# Tuning a nanobody against a TlpA family disulfide reductase

The starting design is a 123-residue nanobody that sits against helices and an adjoining loop of its target, a bacterial TlpA family protein disulfide reductase. Every structure and binding outcome here is predicted rather than measured.

Target sequence: MKRFWIIAVIAGLAYIAWSAFHFYTRPKVGESAPAFVLKDLSGREVAFPGEDPSPAIIHFWATWCGQCMSELISFNRFYDVYSNKGLKIFAISIDEEKQAVEAVMENMGFAFPVLLDSKGTASDLYRNVGVPETVIINSEGIIFERFVGAADWNSEKLHATIDTLFLRNGGKNVPEDKGTQGR

Starting nanobody: QVQLVETGGGLVQAGGSLRLSCAASGSTSSLKSMGWFRQAPGKEREFVATIFWIDGDTYYADSVKGRFTISRDNGKNMVYLQMHSLKPEDTAIYYCAAAKLMTTGNEGKYDYWGQGTQVTVSS

Folding the sequences together gives this model.
């Protein structure tokens, strides 16, 4: 009786401590983005970071997530615009079943490639707290911005933010503003 | 397989209007987007406009925004390009294209292409 009660209290405290540790150790703006290797829908391994330095977006989603599904058309357009400009886009599904992801991708005709995180490996590294969640990473591998929830992927403000990642400073300091070229 | 046939090309004076049509036949239920590309003499083929089947959303190259309108019929068999305020630089062969993916300006993603129709804008 007393031993059972003590074990239950210790287990409860350990859970609270673990939850607090995971919350406070989330990769933050200004920190290096965790590396991972995941499989795409064809079973090929895809690594982040890639061989060459580049800006990247990590986007966590799931087929059962209503907010995720409501933004995927806008996200697909964003992919269509930026994928050939050197932005690496890692759309990571946390679905347990590959077939659910395959069905959505085929039925909708989305052009972005998908990585499977069925075991939660990348989710755990990023301390993902829900979906949709986005991590924007500069060419140095540093987290530039991180947010939870759906976005308007076609907004001018978001595109302007992404465009700054291709500057020499990778979105750190604003380049010198000279409205006109000096002679 | 899908076949695309463009019609409506021709000669028009600058400032004029023209409407291109693209008829799709065959296995059209797999299509997710249809659009228009154009190629002027001595230039690379460039994106003009695309429409998505799922939501009817439209996308345009900057050079034609506000002047061109892409539309479709309810049967998903016809796509139209309404061109207004035409300029001599709009002179090109206009190609209809269709894709099984939702894509816009990436011509490598388009699965089916028409033979093209000539549009000539005289000054």
């Amino acid at each position: 009786m007393k031993r059972f009660w003590i074990i239950a209290v210790i287990a409860g405290l350990a859970y609270i401590a673990w939850s607090a540790f995971h919350f406070y150790t989330r990769p933050k703006v200004g920190e290096s983005a965790p590396a991972f290797v995941l499989k795409d829908l064809s079973g090929r391994e895809v690594a982040f970071p890639g061989e060459d330095p580049s800006p990247a977006i990590i986007h966590f989603w799931a087929t059962w997530c209503g907010q995720c599904m409501s933004e995927l058309i806008s996200f697909n357009r964003f992919y269509d615009v930026y994928s050939n400009k050197g932005l690496k886009i890692f759309a990571i599904s946390i679905d347990e079943e590959k077939q659910a992801v395959e069905a959505v991708m085929e039925n909708m005709g989305f052009a972005f490639p998908v990585l499977l995180d069925s075991k939660g490996t990348a989710s755990d590294l990023y301390r993902n707290v829900g979906v949709p969640e986005t991590v924007i990473i500069n060419s140095e591998g540093i987290i530039f911005e991180r947010f939870v929830g759906a976005a308007d992927w076609n907004s001018e403000k978001l595109h302007a933010t992404i465009d700054t990642l291709f500057l020499r400073n990778g979105g750190k300091n604003v380049p010198e503003d000279k409205g006109t070229q000096g002679r | 397989q899908v076949q695309l046939v463009e019609t409506g090309g021709g000669l028009v004076q600058a400032g004029g209007s023209l409407r291109l049509s693209c008829a799709a036949s065959g296995s059209t239920s797999s299509l997710k987007s249809m659009g228009w590309f154009r190629q002027a003499p001595g230039k690379e083929r460039e994106f003009v406009a695309t429409i998505f089947w799922i939501d009817g959303d439209t996308y345009y190259a900057d050079s034609v925004k506000g002047r061109f309108t892409i539309s479709r019929d309810n049967g998903k068999n016809m796509v139209y390009l309404q061109m207004h305020s035409l300029k001599p630089e709009d002179t090109a062969i206009y190609y209809c294209a269709a894709a099984k993916l939702m894509t816009t300006g990436n011509e490598g993603k388009y699965d089916y292409w028409g033979q093209g129709t000539q549009v000539t804008v005289s000054s």

Residues are numbered sequentially along each chain, not by an antibody scheme.

The binder's CDR3 loop lays L101 and M102 against the target's G109–A111 stretch, while T103 and T104 hydrogen-bond to target D80. From CDR1, K32 rests on target M108 and G109. From CDR2, I54 meets target M108 and Y59 meets target R77.

Each variant is made from the working design, meaning the best so far.

## G56D

Problem: Binder G56, in CDR2, has no steady target contact. In what direction, if any, would G56D move predicted binding?

Solution: It stays about where it was, and G56 remains. Binder I54 picks up target I73, but the aspartate finds no partner, which may explain the indifference.

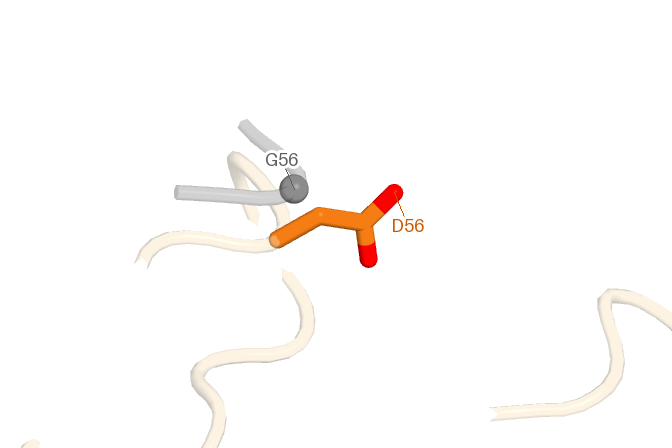
G56D, with the old residue gray and the new orange; target residues, blue in close-ups, are too distant to appear here. Here and below, any dashes link polar atoms that lie close in one sampled model; only those that persist from model to model count as bonds in the text.

## K32R

Problem: Binder K32 lies against target M108 and G109. Would swapping the working design for the K32R variant improve predicted binding?

Solution: No, it is a lateral change, so K32 stays. The pose shifts, and arginine trades that packing for a hydrogen bond to the backbone of target N107, apparently an even exchange.

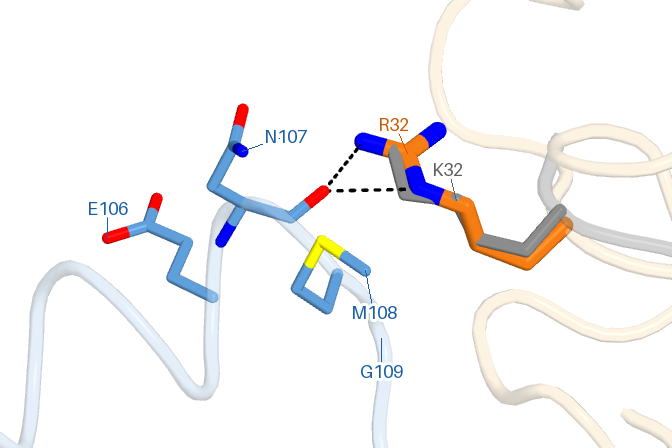
K32R beside target E106, N107, M108 and G109.

## D55S

Problem: Binder D55, in CDR2, only grazes target I73. Does D55S reduce how well the binder holds on?

Solution: Yes, the predicted hold is greatly reduced, and D55 stays. The variant has no reliable placement on the target. So faint a contact does not explain so large a loss.

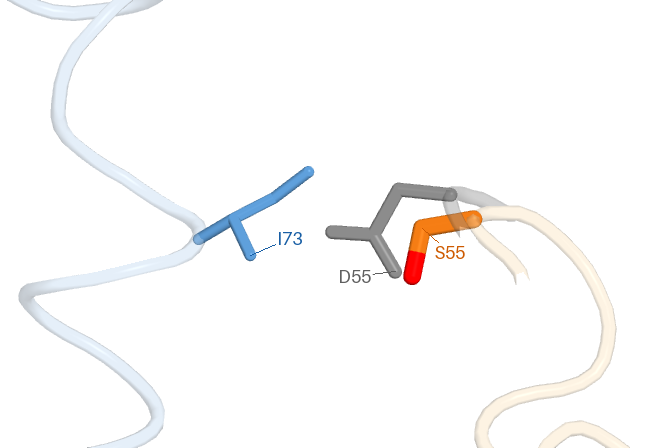
D55S beside target I73.

## L101V

Problem: Binder L101 rests on target G109 and A111. Does L101V weaken binding?

Solution: No, it strengthens predicted binding and enters the working design. Valine keeps both contacts and adds target F110, suggesting that a shorter, branched side chain fits this loop more closely. Elsewhere, binder N106 gains a hydrogen bond to target N84, while binder K32 leaves target M108.

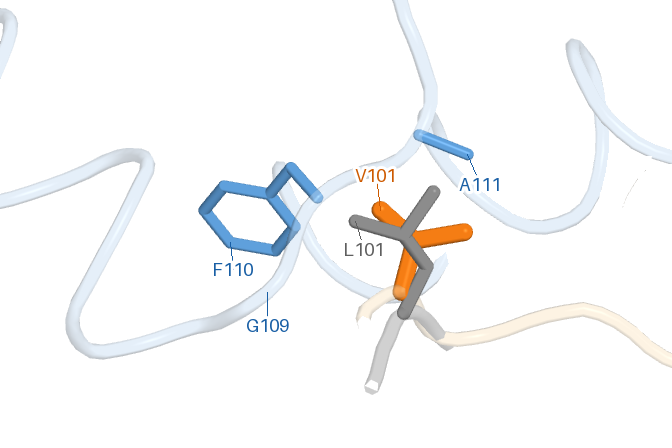
L101V beside target G109, F110 and A111.

## F52W

Problem: Binder F52, in CDR2, makes no lasting contact with the target. Which way, if any, would F52W move predicted binding?

Solution: Upward, and the mutation is kept. Tryptophan lies against target R77, probably because its larger ring reaches farther and offers arginine a broad face. Binder K32, I54 and M102 gain packing with target M108, I73 and N76 respectively, although the hydrogen bonds from binder T103 and N106 disappear.

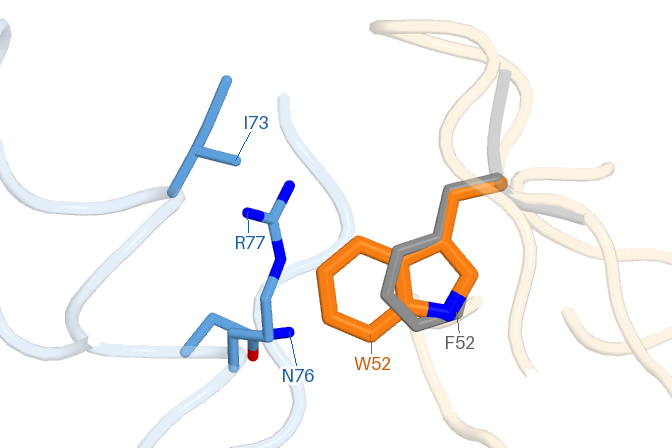
F52W, with the old binder laid onto the new pose, beside target I73, N76 and R77.

## T103S

Problem: Binder T103 now only brushes target D80. Would the T103S variant improve on the working design?

Solution: No, it is a predicted setback, so T103 stays. Serine brushes D80 too, but binder M102 loses its packing against target N76. Threonine's methyl group may help shape CDR3.

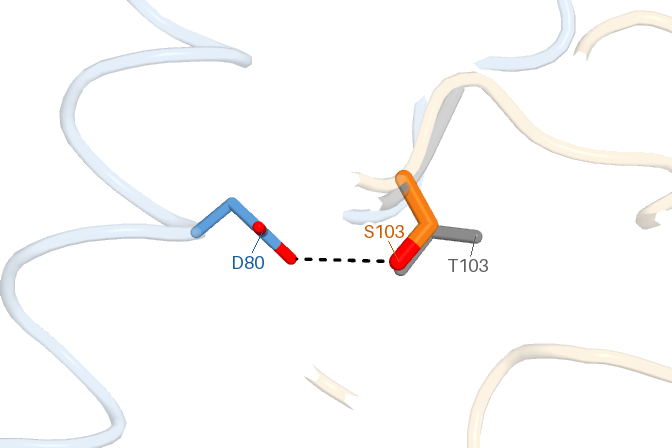
T103S beside target D80.

## T103R

Problem: Binder T103 still sits at the fringe of target D80. Does T103R loosen the binder's hold?

Solution: Yes, the modelled hold is much looser, and the mutation is dropped. Arginine forms a salt bridge with D80, but the pose shifts and binder Y59 leaves target R77. Together with T103S, this suggests that threonine's compact, branched shape matters more here than charge pairing.

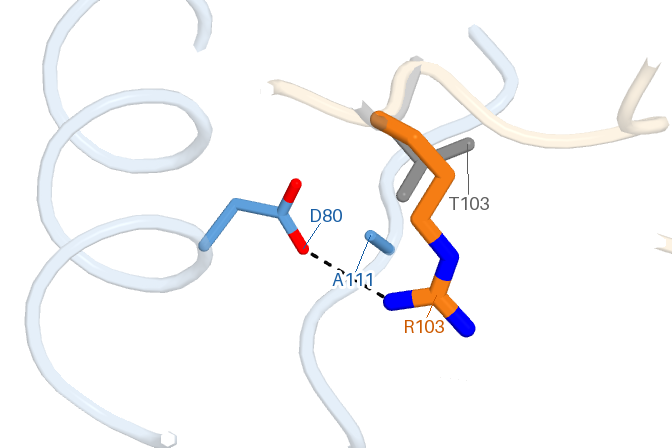
T103R beside target D80 and A111.

## K32L

Problem: Binder K32 leans on target M108 and G109, where a helix gives way to a loop. Does K32L weaken binding?

Solution: Yes, predicted binding falls sharply, so K32 stays. No dependable pose emerges. Since arginine is tolerated, this position may need a long, flexible, positive side chain, which would suit the exposed carbonyls at a helix end.

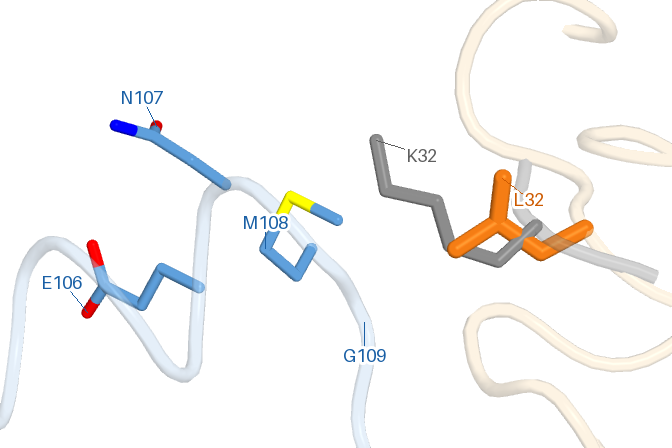
K32L beside target E106, N107, M108 and G109.

## T104S

Problem: Binder T104 presses against target D80 and hydrogen-bonds to it through both backbone and side chain. In what direction, if any, would T104S move predicted binding?

Solution: Upward, and S104 joins the working design. Serine keeps those hydrogen bonds and also reaches target R77, while binder T103 regains its bond to D80. Shedding the methyl group plausibly gives the hydroxyl room to settle.

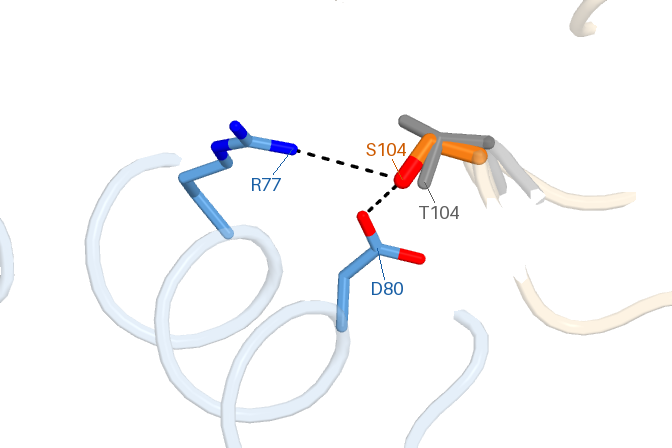
T104S beside target R77 and D80.

## Y59P

Problem: Binder Y59 lies against target R77. Would trading the working design for the Y59P variant improve binding?

Solution: Yes, it is a predicted improvement and is carried forward. Proline has no steady target contact, but the binder repositions: its D55 and D57 form salt bridges with target R77, and D55 settles against target I73. These gains seem to outweigh the loss of binder K32's hydrogen bond to the target N107 backbone and of packing by binder W52 and M102 on target N76. Removing the ring or stiffening the backbone could each be responsible.

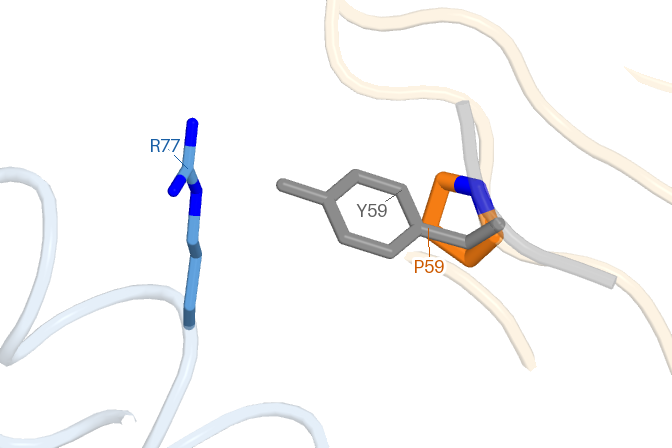
Y59P beside target R77.

## S104V

Problem: Binder S104 hydrogen-bonds to target D80 through its backbone and hydroxyl. Does S104V reduce the binder's grip?

Solution: Yes, the predicted grip is far weaker, so S104 stays. Valine keeps the backbone bond and touches D80, but has no hydroxyl to offer the carboxylate, a likely reason for the loss. The pose also shifts, and despite new contacts elsewhere, binder D55 loses its salt bridge and binder W52 leaves target D80.

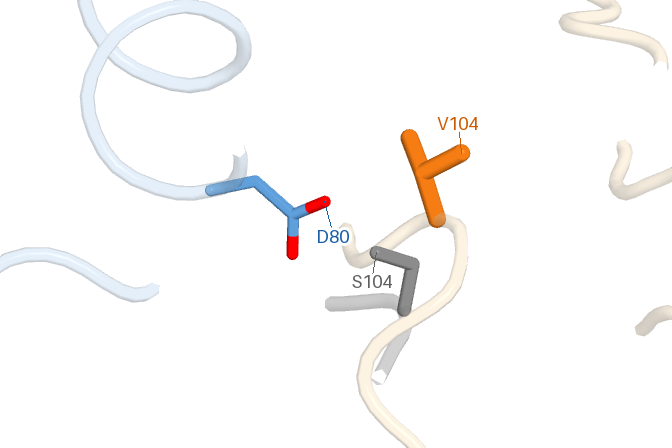
S104V beside target D80.

## V101F

Problem: Binder V101 nestles against target G109, F110 and A111. Does V101F weaken binding?

Solution: Yes, it is predicted to, and V101 is retained. Phenylalanine touches only A111. With valine also ahead of leucine, this loop appears to reward a compact fit over hydrophobic bulk.

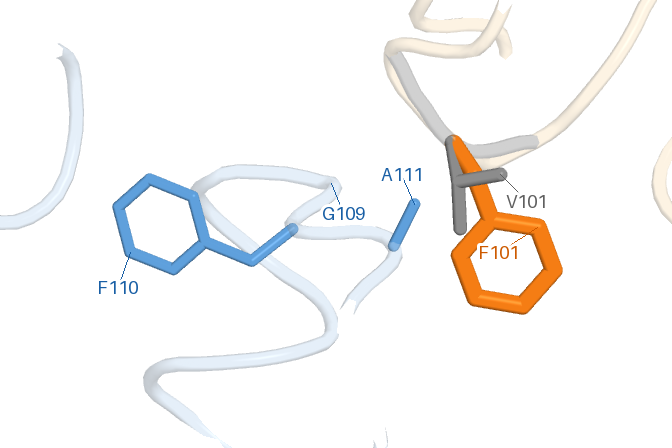
V101F beside target G109, F110 and A111.

## S104N

Problem: Both the hydroxyl and the backbone of binder S104 engage target D80. Which way, if any, would S104N move predicted binding?

Solution: Steeply downward, so serine remains. Asparagine keeps only the backbone bond. In the shifted pose, binder W52 leaves target D80, though binder K32 and T103 gain hydrogen bonds. Polarity alone seems insufficient, as the longer amide probably cannot match the hydroxyl's geometry.

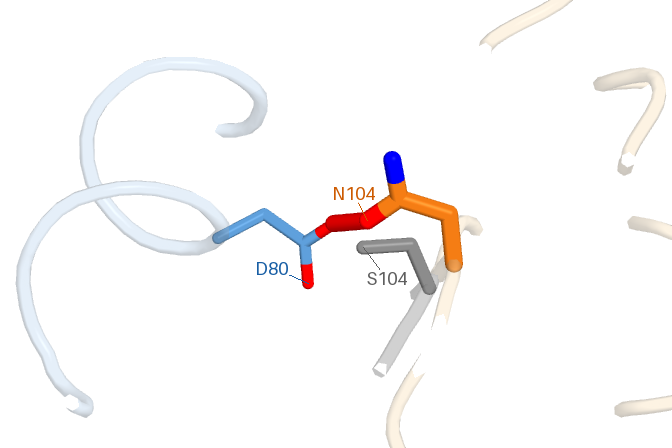
S104N beside target D80.

## M102E

Problem: Binder M102 rests its side chain on target F110, while its backbone hydrogen-bonds to target N76 and G109. Would switching to the M102E variant improve binding?

Solution: No, it is a large predicted setback, and M102 stays. Glutamate keeps the backbone bonds and forms a salt bridge with target R77, but gives up F110. The pose shifts, separating binder W52 from target D80 and binder D55 from target I73. The new charge pair apparently cannot replace hydrophobic packing.

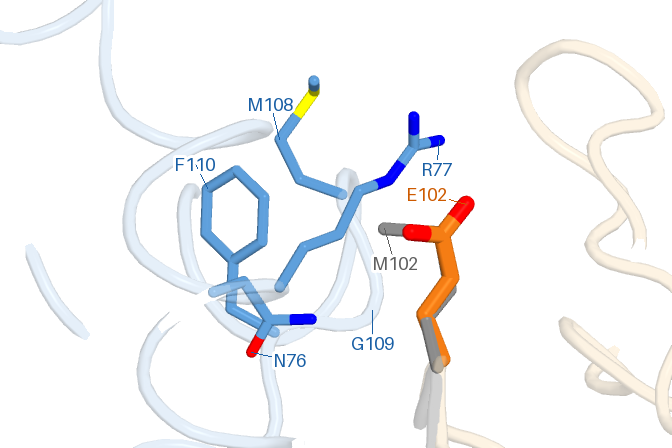
M102E beside target N76, R77, M108, G109 and F110.

## D57E

Problem: Binder D57 lies against target R77 and forms a salt bridge with it. Does D57E reduce how well the binder holds on?

Solution: No, the predicted hold is essentially unaffected, and D57 stays. Glutamate makes the same contacts, suggesting that charge matters more here than length.

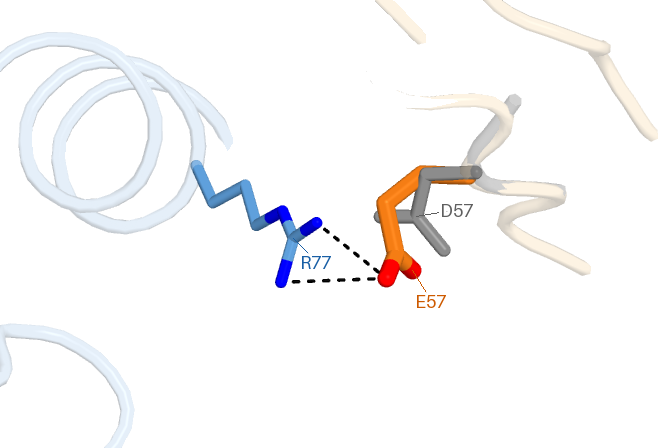
D57E beside target R77.

## F52W+Y59P+L101V+T104S

The best design overall combines these mutations. Its predicted binding is far better than the starting design's, and its interface is modelled with confidence.

Final nanobody: QVQLVETGGGLVQAGGSLRLSCAASGSTSSLKSMGWFRQAPGKEREFVATIWWIDGDTPYADSVKGRFTISRDNGKNMVYLQMHSLKPEDTAIYYCAAAKVMTSGNEGKYDYWGQGTQVTVSS

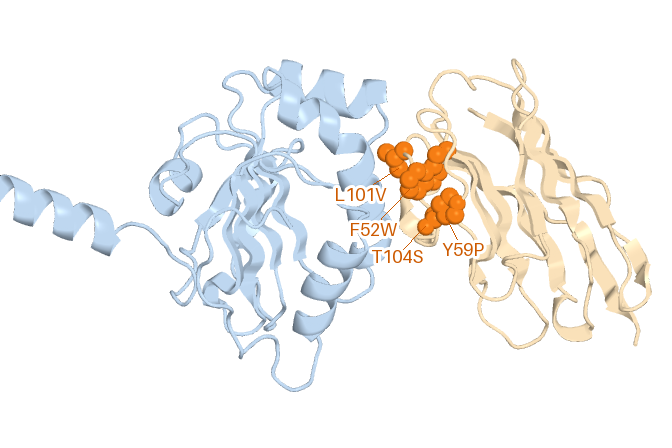
The final complex, with the target pale blue, the binder pale orange and the side chains that differ from the start as orange spheres.

## What this target wants from a binder

At the target's G109–A111 loop, the predictions favor close hydrophobic packing: a compact valine at binder position 101 and methionine at 102. Binder K109 adds a hydrogen bond to the backbone of target A111. Nearby, target M108 is met by binder I54 and by position 32, where lysine or arginine fares far better than leucine.

On the helix bearing target R77 and D80, they favor well-placed polar partners. D80 prefers a small hydroxyl side chain at binder 104, with serine the best tried. R77 pairs with aspartate at binder 55 and either acidic residue at 57, an arrangement that appears with proline at 59. Tryptophan at binder 52 covers both R77 and D80.

The predictions argue against bulk at binder 101, losing the hydroxyl at 104, and assuming that lightly touching residues such as binder D55 or T103 are free to change. They also disfavor arginine at 103 and glutamate at 102, where a new salt bridge comes with a shifted pose and lost packing.